The nanobody covers a patch near the C-terminus of an anti-anti-sigma factor from Cytophagia, where largely nonpolar strand residues lie beside a short loop and a helix bearing both acidic and aliphatic side chains.

Target sequence: MKFSIEKESLYTVFKLEEEKLDSTLSPELKSELVALQAQGVNNLILNLSATKYADSSGLSALLVGNRAYTENGGAFILSEVTAFVDKLLTISQLNNVLTVLATDEAAKDLILANSPEEEEE

Starting nanobody: ELQLVESGGGLVQAGGSLTVSCAASGDTFRIRVMGWSRQAPGKERELVAEITSRGTIYYADTVKGRFTISRDNAKNTLYLQMNSLKPEDTAMYYCAAISSVRGIFDRHWGQGTQVTVSG

Computed backbone of the complex, before any changes:
Amino acid sequence: MKFSIEKESLYTVFKLEEEKLDSTLSPELKSELVALQAQGVNNLILNLSATKYADSSGLSALLVGNRAYTENGGAFILSEVTAFVDKLLTISQLNNVLTVLATDEAAKDLILANSPEEEEE
Amino acid sequence: ELQLVESGGGLVQAGGSLTVSCAASGDTFRIRVMGWSRQAPGKERELVAEITSRGTIYYADTVKGRFTISRDNAKNTLYLQMNSLKPEDTAMYYCAAISSVRGIFDRHWGQGTQVTVSG
Repeated sequence: MKFSIEKESLYTVFKLEEEKLDSTLSPELKSELVALQAQGVNNLILNLSATKYADSSGLSALLVGNRAYTENGGAFILSEVTAFVDKLLTISQLNNVLTVLATDEAAKDLILANSPEEEEE
Repeated sequence: ELQLVESGGGLVQAGGSLTVSCAASGDTFRIRVMGWSRQAPGKERELVAEITSRGTIYYADTVKGRFTISRDNAKNTLYLQMNSLKPEDTAMYYCAAISSVRGIFDRHWGQGTQVTVSG
């Protein structure tokens, strides 16, 4: 599985570098997202800019990732979602379950706005 | 409950200008991100512009330089100033917001306002 990672103190950007998020990739992606959370990554930005296609197995991996982070009080944010994947999320009514933002910078802003250091009372 | 209501749509000639507005009501202090999306007949909804509570702004390439997103926090109102309008800008324009409740993010949509560019 091709990916790059940017680890910071308050968030990690995981950029998936695969064109297809399907049953051939989904188990490995689930494992990586869960392992990162277990290693202390609390807020994850999953950049999907390279991913042109997904299927129900791929959506399952996104839901597993979302559960792993949000159940532990963290954030799971999709960024730079492509047209087909965005359509698939909408048809599946997952656009209300998963958090999608235009850019990594917008996702970082969302995480920083919810940080204890940035919250007002 | 957060609610979003768009207004200001209408018919405008190519090359003209129009501002659409989105009034937010309810739990507005929880809003972290607001934006505009549009859907033309027979096409998928596409993101046009997005602004975060920290001031980061995004524009789609098709509107960059022509459209300006802004937010009036005192009135809880989002604006999209559209200049140099083209027939291909014809669409239903939807306001969206992402709110946060105890680390849980919710997306909210308005019902849309129609923009029609003739000529």

Nothing here is measured at the bench: structures and outcomes are all computed. Numbering runs sequentially along each chain, not by an antibody scheme. Mutations are always in the nanobody, and each mutant is built on the best design so far, the parent sequence.

## Mutant 1: G55D/Y58F

In CDR2, Gly55 makes no lasting contact, while Tyr58 rests on the target's loop residues Ala102 and Thr103. The pair seems favorable to predicted binding, and both mutations enter the parent sequence. Phe58 covers the same loop and Asp55 stays free. The hydroxyl looks dispensable, but the contacts do not explain the gain.

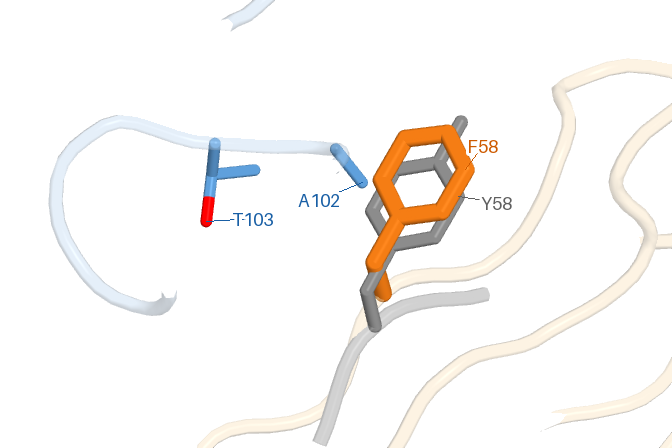
Y58F, with the old side chain gray, the new one orange, and target Ala102 and Thr103 blue. Here and below, any dashes link polar atoms that lie close in one sampled model; the text counts only contacts that most of the models share.

## Mutant 2: T52K/T56K

Both CDR2 threonines hydrogen-bond to target Asp109; Thr52 also lies against the target's Ala106, and Thr56 against its Glu105. Once the lysines are introduced, the nanobody becomes a far weaker predicted binder. It cannot be placed reliably, suggesting that acidic neighbors are not enough to accommodate long cationic side chains.

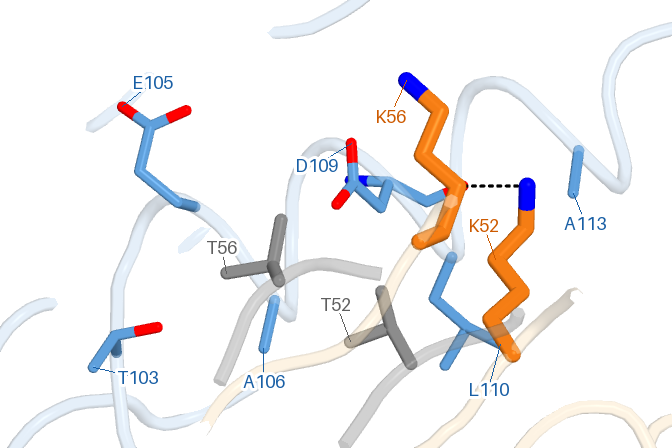
T52K/T56K beside target Glu105, Ala106 and Asp109.

## Mutant 3: T52R

Here Thr52 changes alone, leaving Thr56, its fellow hydrogen-bond partner of target Asp109. The expected effect is much weaker binding. No dependable pose emerges; arginine probably cannot fit where threonine tucks against the helix.

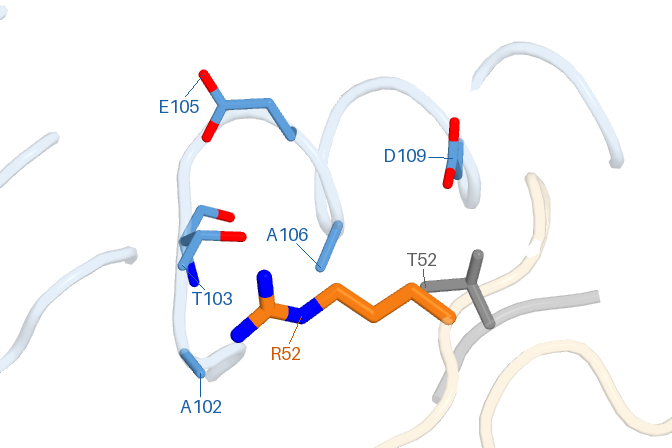
T52R laid onto the parent's pose, near target Glu105, Ala106 and Asp109.

## Mutant 4: F58D/I98D

Phe58 covers target Ala102 and Thr103, and Ile98 in CDR3 meets target Leu101. Judged against the parent sequence, the two aspartates confer greatly diminished predicted binding. The complex becomes uncertain. Putting carboxylates on nonpolar surface is presumably costly, though either mutation could be responsible.

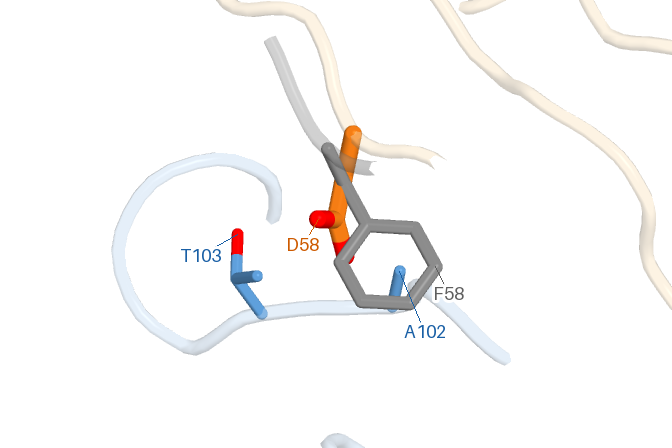
F58D beside target Ala102 and Thr103.

## Mutant 5: F58G

This removes the ring lying over target Ala102 and Thr103. The change appears strongly unfavorable to modelled binding. Gly58 has no steady contact, and although the nanobody's Glu50 now settles against target Leu101 and Ala102, that apparently cannot replace the aromatic surface.

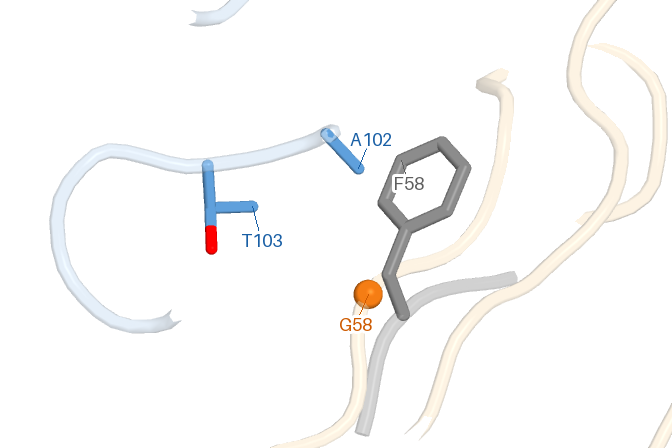
F58G with target Ala102 and Thr103.

## Mutant 6: F105W

Phe105 in CDR3 sits between the target's strands and helix, touching Ala75, Ile77, Thr99, Leu110 and Asn114. With tryptophan there, the nanobody is predicted to bind far more weakly. The indole keeps all those partners but Asn114, while the nanobody's Ile98 leaves target Leu101. I suspect the larger ring displaces CDR3.

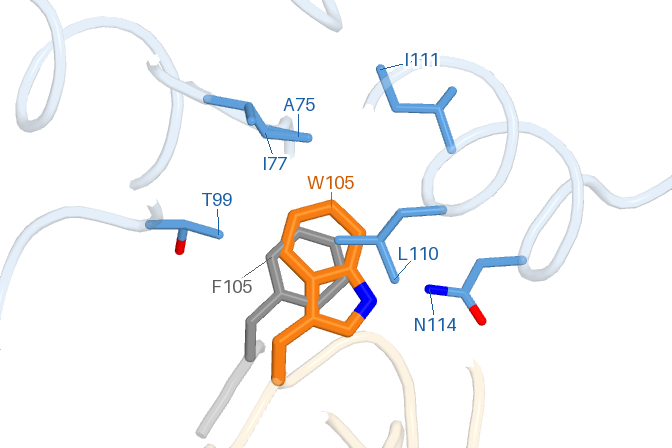
F105W among target Ala75, Ile77, Thr99, Leu110 and Asn114.

## Mutant 7: F29N/R54E

Phe29 in CDR1 has no regular partner, whereas Arg54 in CDR2 forms a salt bridge with target Asp109 and leans on target Leu112. The computed effect is weaker binding. Glu54 still touches Asp109, but the bridge and the leucine contact are gone. Charge repulsion is plausible, though F29N may contribute.

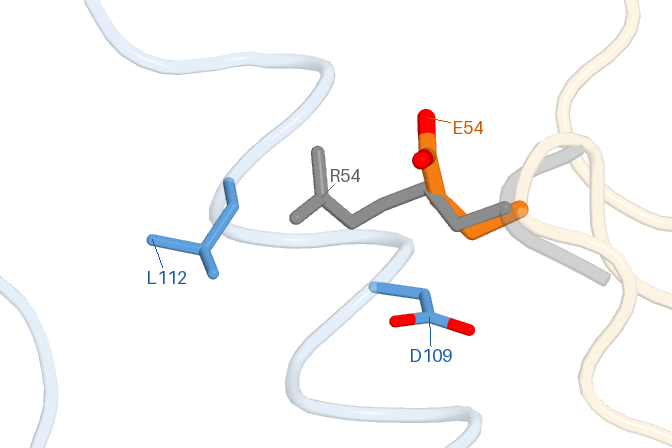
R54E beside target Asp109 and Leu112.

## Mutant 8: V33F/S53F

Val33 in CDR1 contacts target Leu101, and Ser53 in CDR2 grazes target Ala113. Relative to the parent sequence, the two phenylalanines sharply diminish predicted binding. There is no trustworthy pose to inspect, but one or both rings may be too bulky.

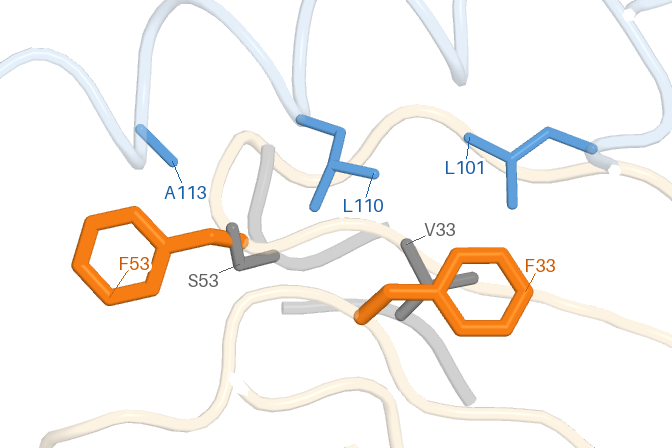
V33F/S53F near target Leu101, Leu110 and Ala113.

## Mutant 9: T52V/I98V

Thr52 trades the hydroxyl facing target Asp109 for a methyl, and Ile98, against target Leu101, loses one carbon. Together these seem highly unfavorable to predicted binding. Val52 touches target Ala106, Asp109 and Leu110 without a hydrogen bond, Val98 falls short of Leu101, and the nanobody's Arg54 loses its packing against Asp109. New packing by its Val33, Glu50 and Thr56 apparently cannot compensate.

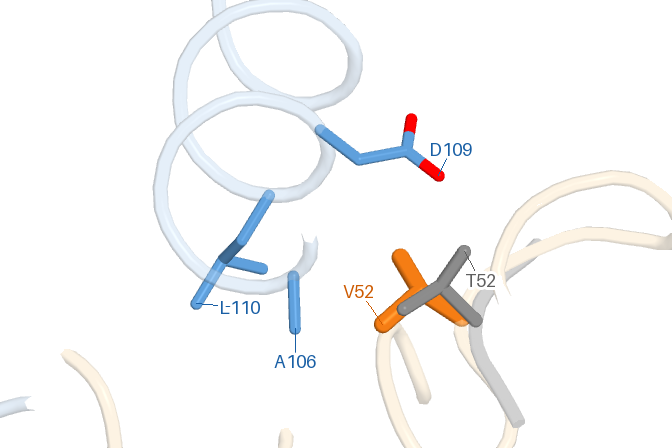
T52V against target Ala106, Asp109 and Leu110.

## Mutant 10: E50I/G103L

Glu50 in CDR2 hydrogen-bonds to the backbone of target Ala102, and Gly103 in CDR3 brushes target Asn114. Once both are replaced, the nanobody becomes a much weaker predicted binder. Ile50 hardly reaches the target, while Leu103 meets target Gly74 and Asn114. The Ala102 bond disappears, as do the links from nanobody Ile98, Phe105 and Arg107 to target Leu101, Asn114 and Val100, respectively. This mutant alone cannot apportion the loss.

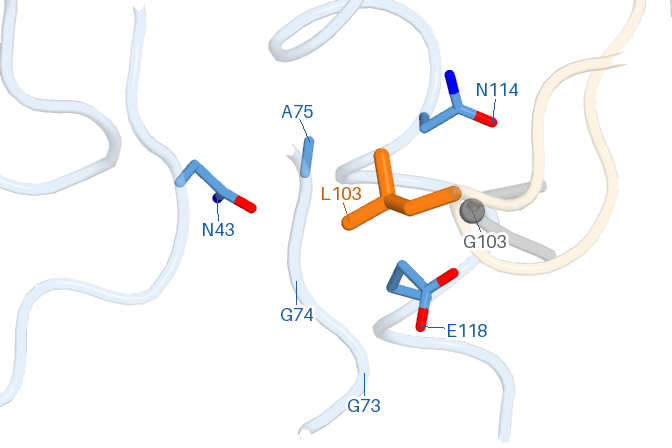
G103L near target Gly74, Ala75 and Asn114.

## Mutant 11: S100H/F105L

In CDR3, Ser100 hydrogen-bonds to target Asn114, and Phe105 spans the target's strands and helix. The expected result is weaker binding. His100 touches Asn114 and bonds to target Glu119, but Leu105 retains only target Thr99 and Leu110. An underfilled hydrophobic site may outweigh the new contacts, although the histidine could also cost something.

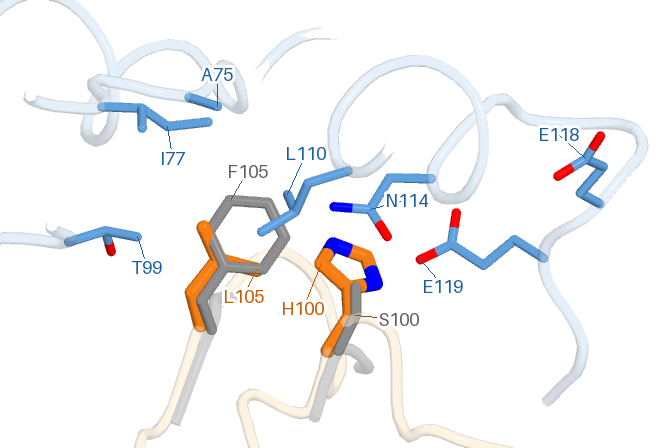
S100H/F105L with target Ala75, Ile77, Thr99, Leu110, Asn114 and Glu119.

## Mutant 12: T52K/F58M

Thr52 bonds to target Asp109, and Phe58 lies over target Ala102 and Thr103. Against the parent sequence, this pair confers greatly reduced binding in the prediction. No convincing complex forms. Crowding by Lys52 would fit the arginine result, leaving methionine's own effect unknown.

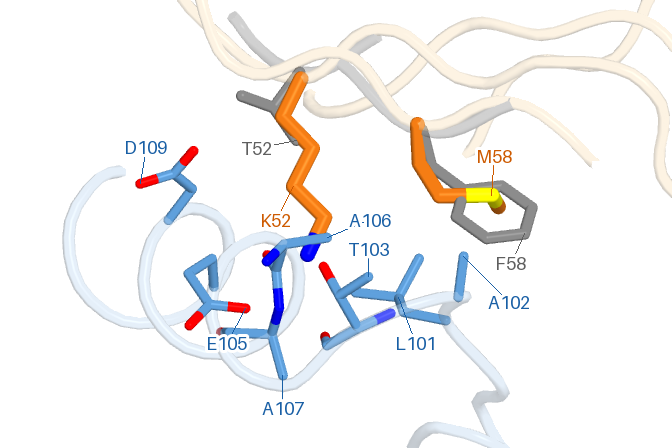
T52K/F58M laid onto the parent's pose, near target Ala102, Thr103, Ala106 and Asp109.

## Mutant 13: G103L

Gly103, which only skims target Asn114, now changes alone. Leucine seems favorable to predicted binding and joins the parent sequence. It lies on target Gly74, Ala75 and Asn114, probably burying more surface, even though the nanobody's Phe105 gives up Asn114. This points to E50I as the damaging mutation in mutant 10.

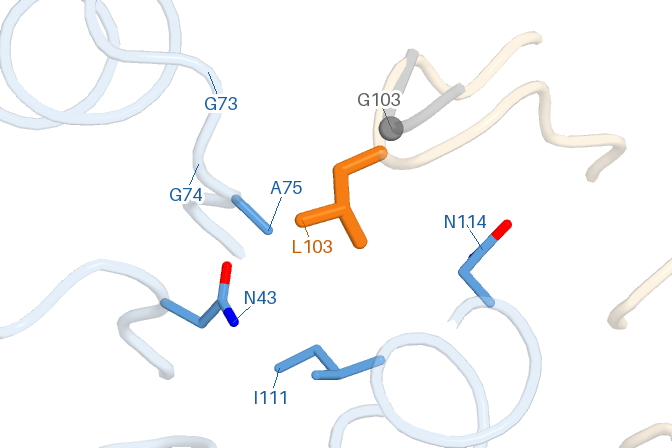
G103L with target Gly74, Ala75, Ile111 and Asn114.

## Mutant 14: R32N/S53G

Arg32 in CDR1 lies along target Leu110 and Ala113, and Ser53 just reaches that alanine. With both mutations in, the nanobody is predicted to bind about as tightly as before, so the parent sequence stands. Asn32 keeps Leu110 and hydrogen-bonds to target Asn114, while Gly53 has no steady partner. Gains and losses may simply cancel.

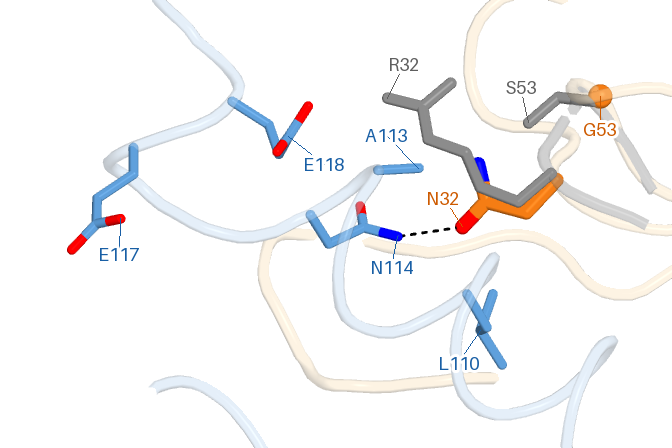
R32N/S53G beside target Leu110, Ala113 and Asn114.

## Mutant 15: T52Y/R102K

Thr52 sits against target Ala106 and Asp109, and Arg102 in CDR3 makes a backbone hydrogen bond to target Asn114. The modelled effect is far weaker binding, with no reliable placement of the nanobody. I suspect tyrosine's bulk more than the conservative lysine, but the two are not separated.

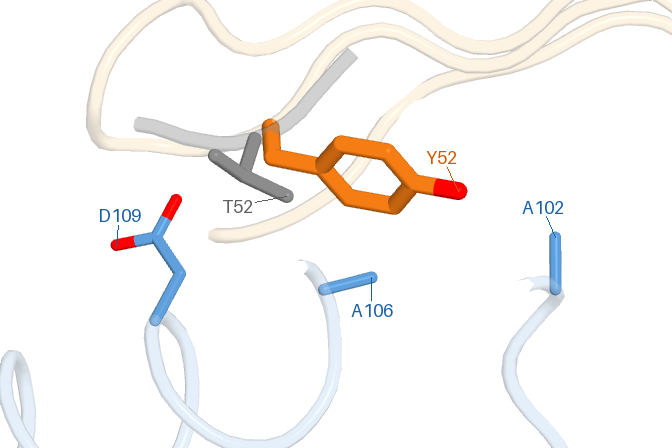
T52Y near target Ala102, Ala106 and Asp109.

## Mutant 16: S100A/D106T

Ser100 hydrogen-bonds to target Asn114, while Asp106, also in CDR3, has no persistent contact. Compared with the parent sequence, the pair improves predicted binding, and both are kept. Ala100 only grazes Asn114, which now bonds to the nanobody's Arg32. That exchange may help, as may removing a negative charge from a nanobody facing an acidic target.

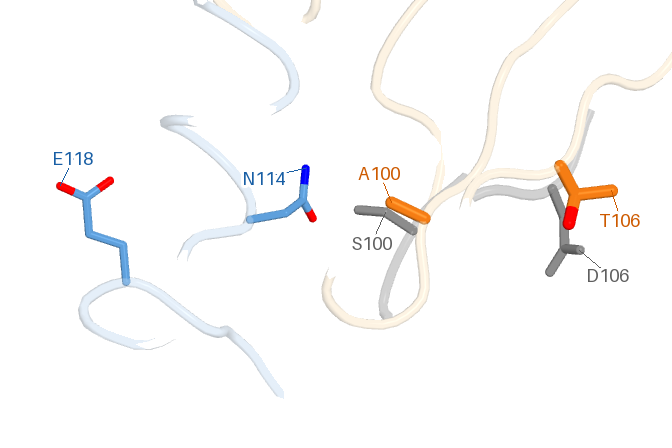
S100A/D106T with target Asn114 and Glu118.

## Mutant 17: T52H

An imidazole replaces the threonine that touches target Ala106 and bonds to target Asp109. This appears very unfavorable to computed binding. His52 holds no steady contact, and the nanobody's Thr56 and Phe105 lose target Glu105 and Ala75, respectively. Hydrogen-bonding ability seems insufficient without threonine's compact shape.

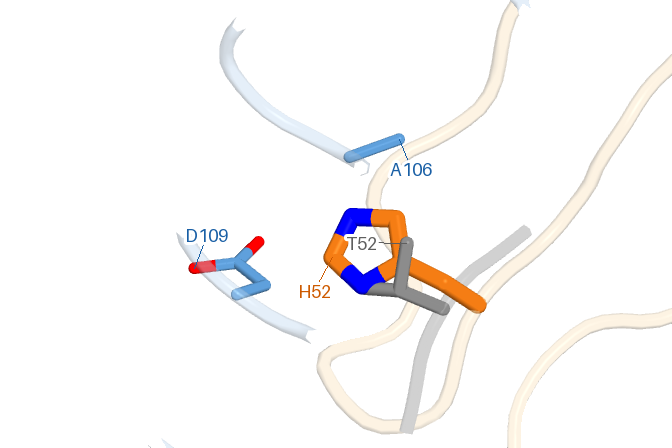
T52H beside target Ala106 and Asp109.

## What this surface asks of a binder

The best design carries G55D/Y58F/S100A/G103L/D106T. Its predicted binding is far better than the starting nanobody's, and its interface is modelled with confidence.

Final sequence: ELQLVESGGGLVQAGGSLTVSCAASGDTFRIRVMGWSRQAPGKERELVAEITSRDTIFYADTVKGRFTISRDNAKNTLYLQMNSLKPEDTAMYYCAAISAVRLIFTRHWGQGTQVTVSG

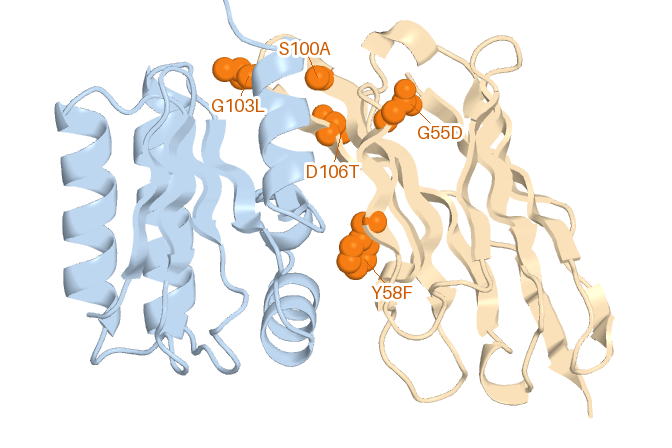
The final complex, with the target pale blue, the nanobody pale orange, and side chains that differ from the start as orange spheres.

The predictions favor a precise polar fit around target Asp109, with hydrogen bonds from the nanobody's Thr52 and Thr56 and a salt bridge from its Arg54. Every mutant that replaces Thr52 fares much worse. They also favor keeping nanobody Glu50, which bonds to the target's backbone.

Alongside these, they favor nonpolar side chains of matching size: Phe58 over target Ala102 and Thr103, Val33 and Ile98 on target Leu101, Phe105 between strands and helix, and Leu103 on target Gly74 and Ala75. Nanobody positions 32, 55, 100 and 106 look more adaptable, though each changes only in pairs. The predictions argue against bulk at 52, stripping the ring from 58 or enlarging it at 105 and, on the less direct evidence of paired mutations, against acids at 54, 58 and 98 or large rings at 33 and 53.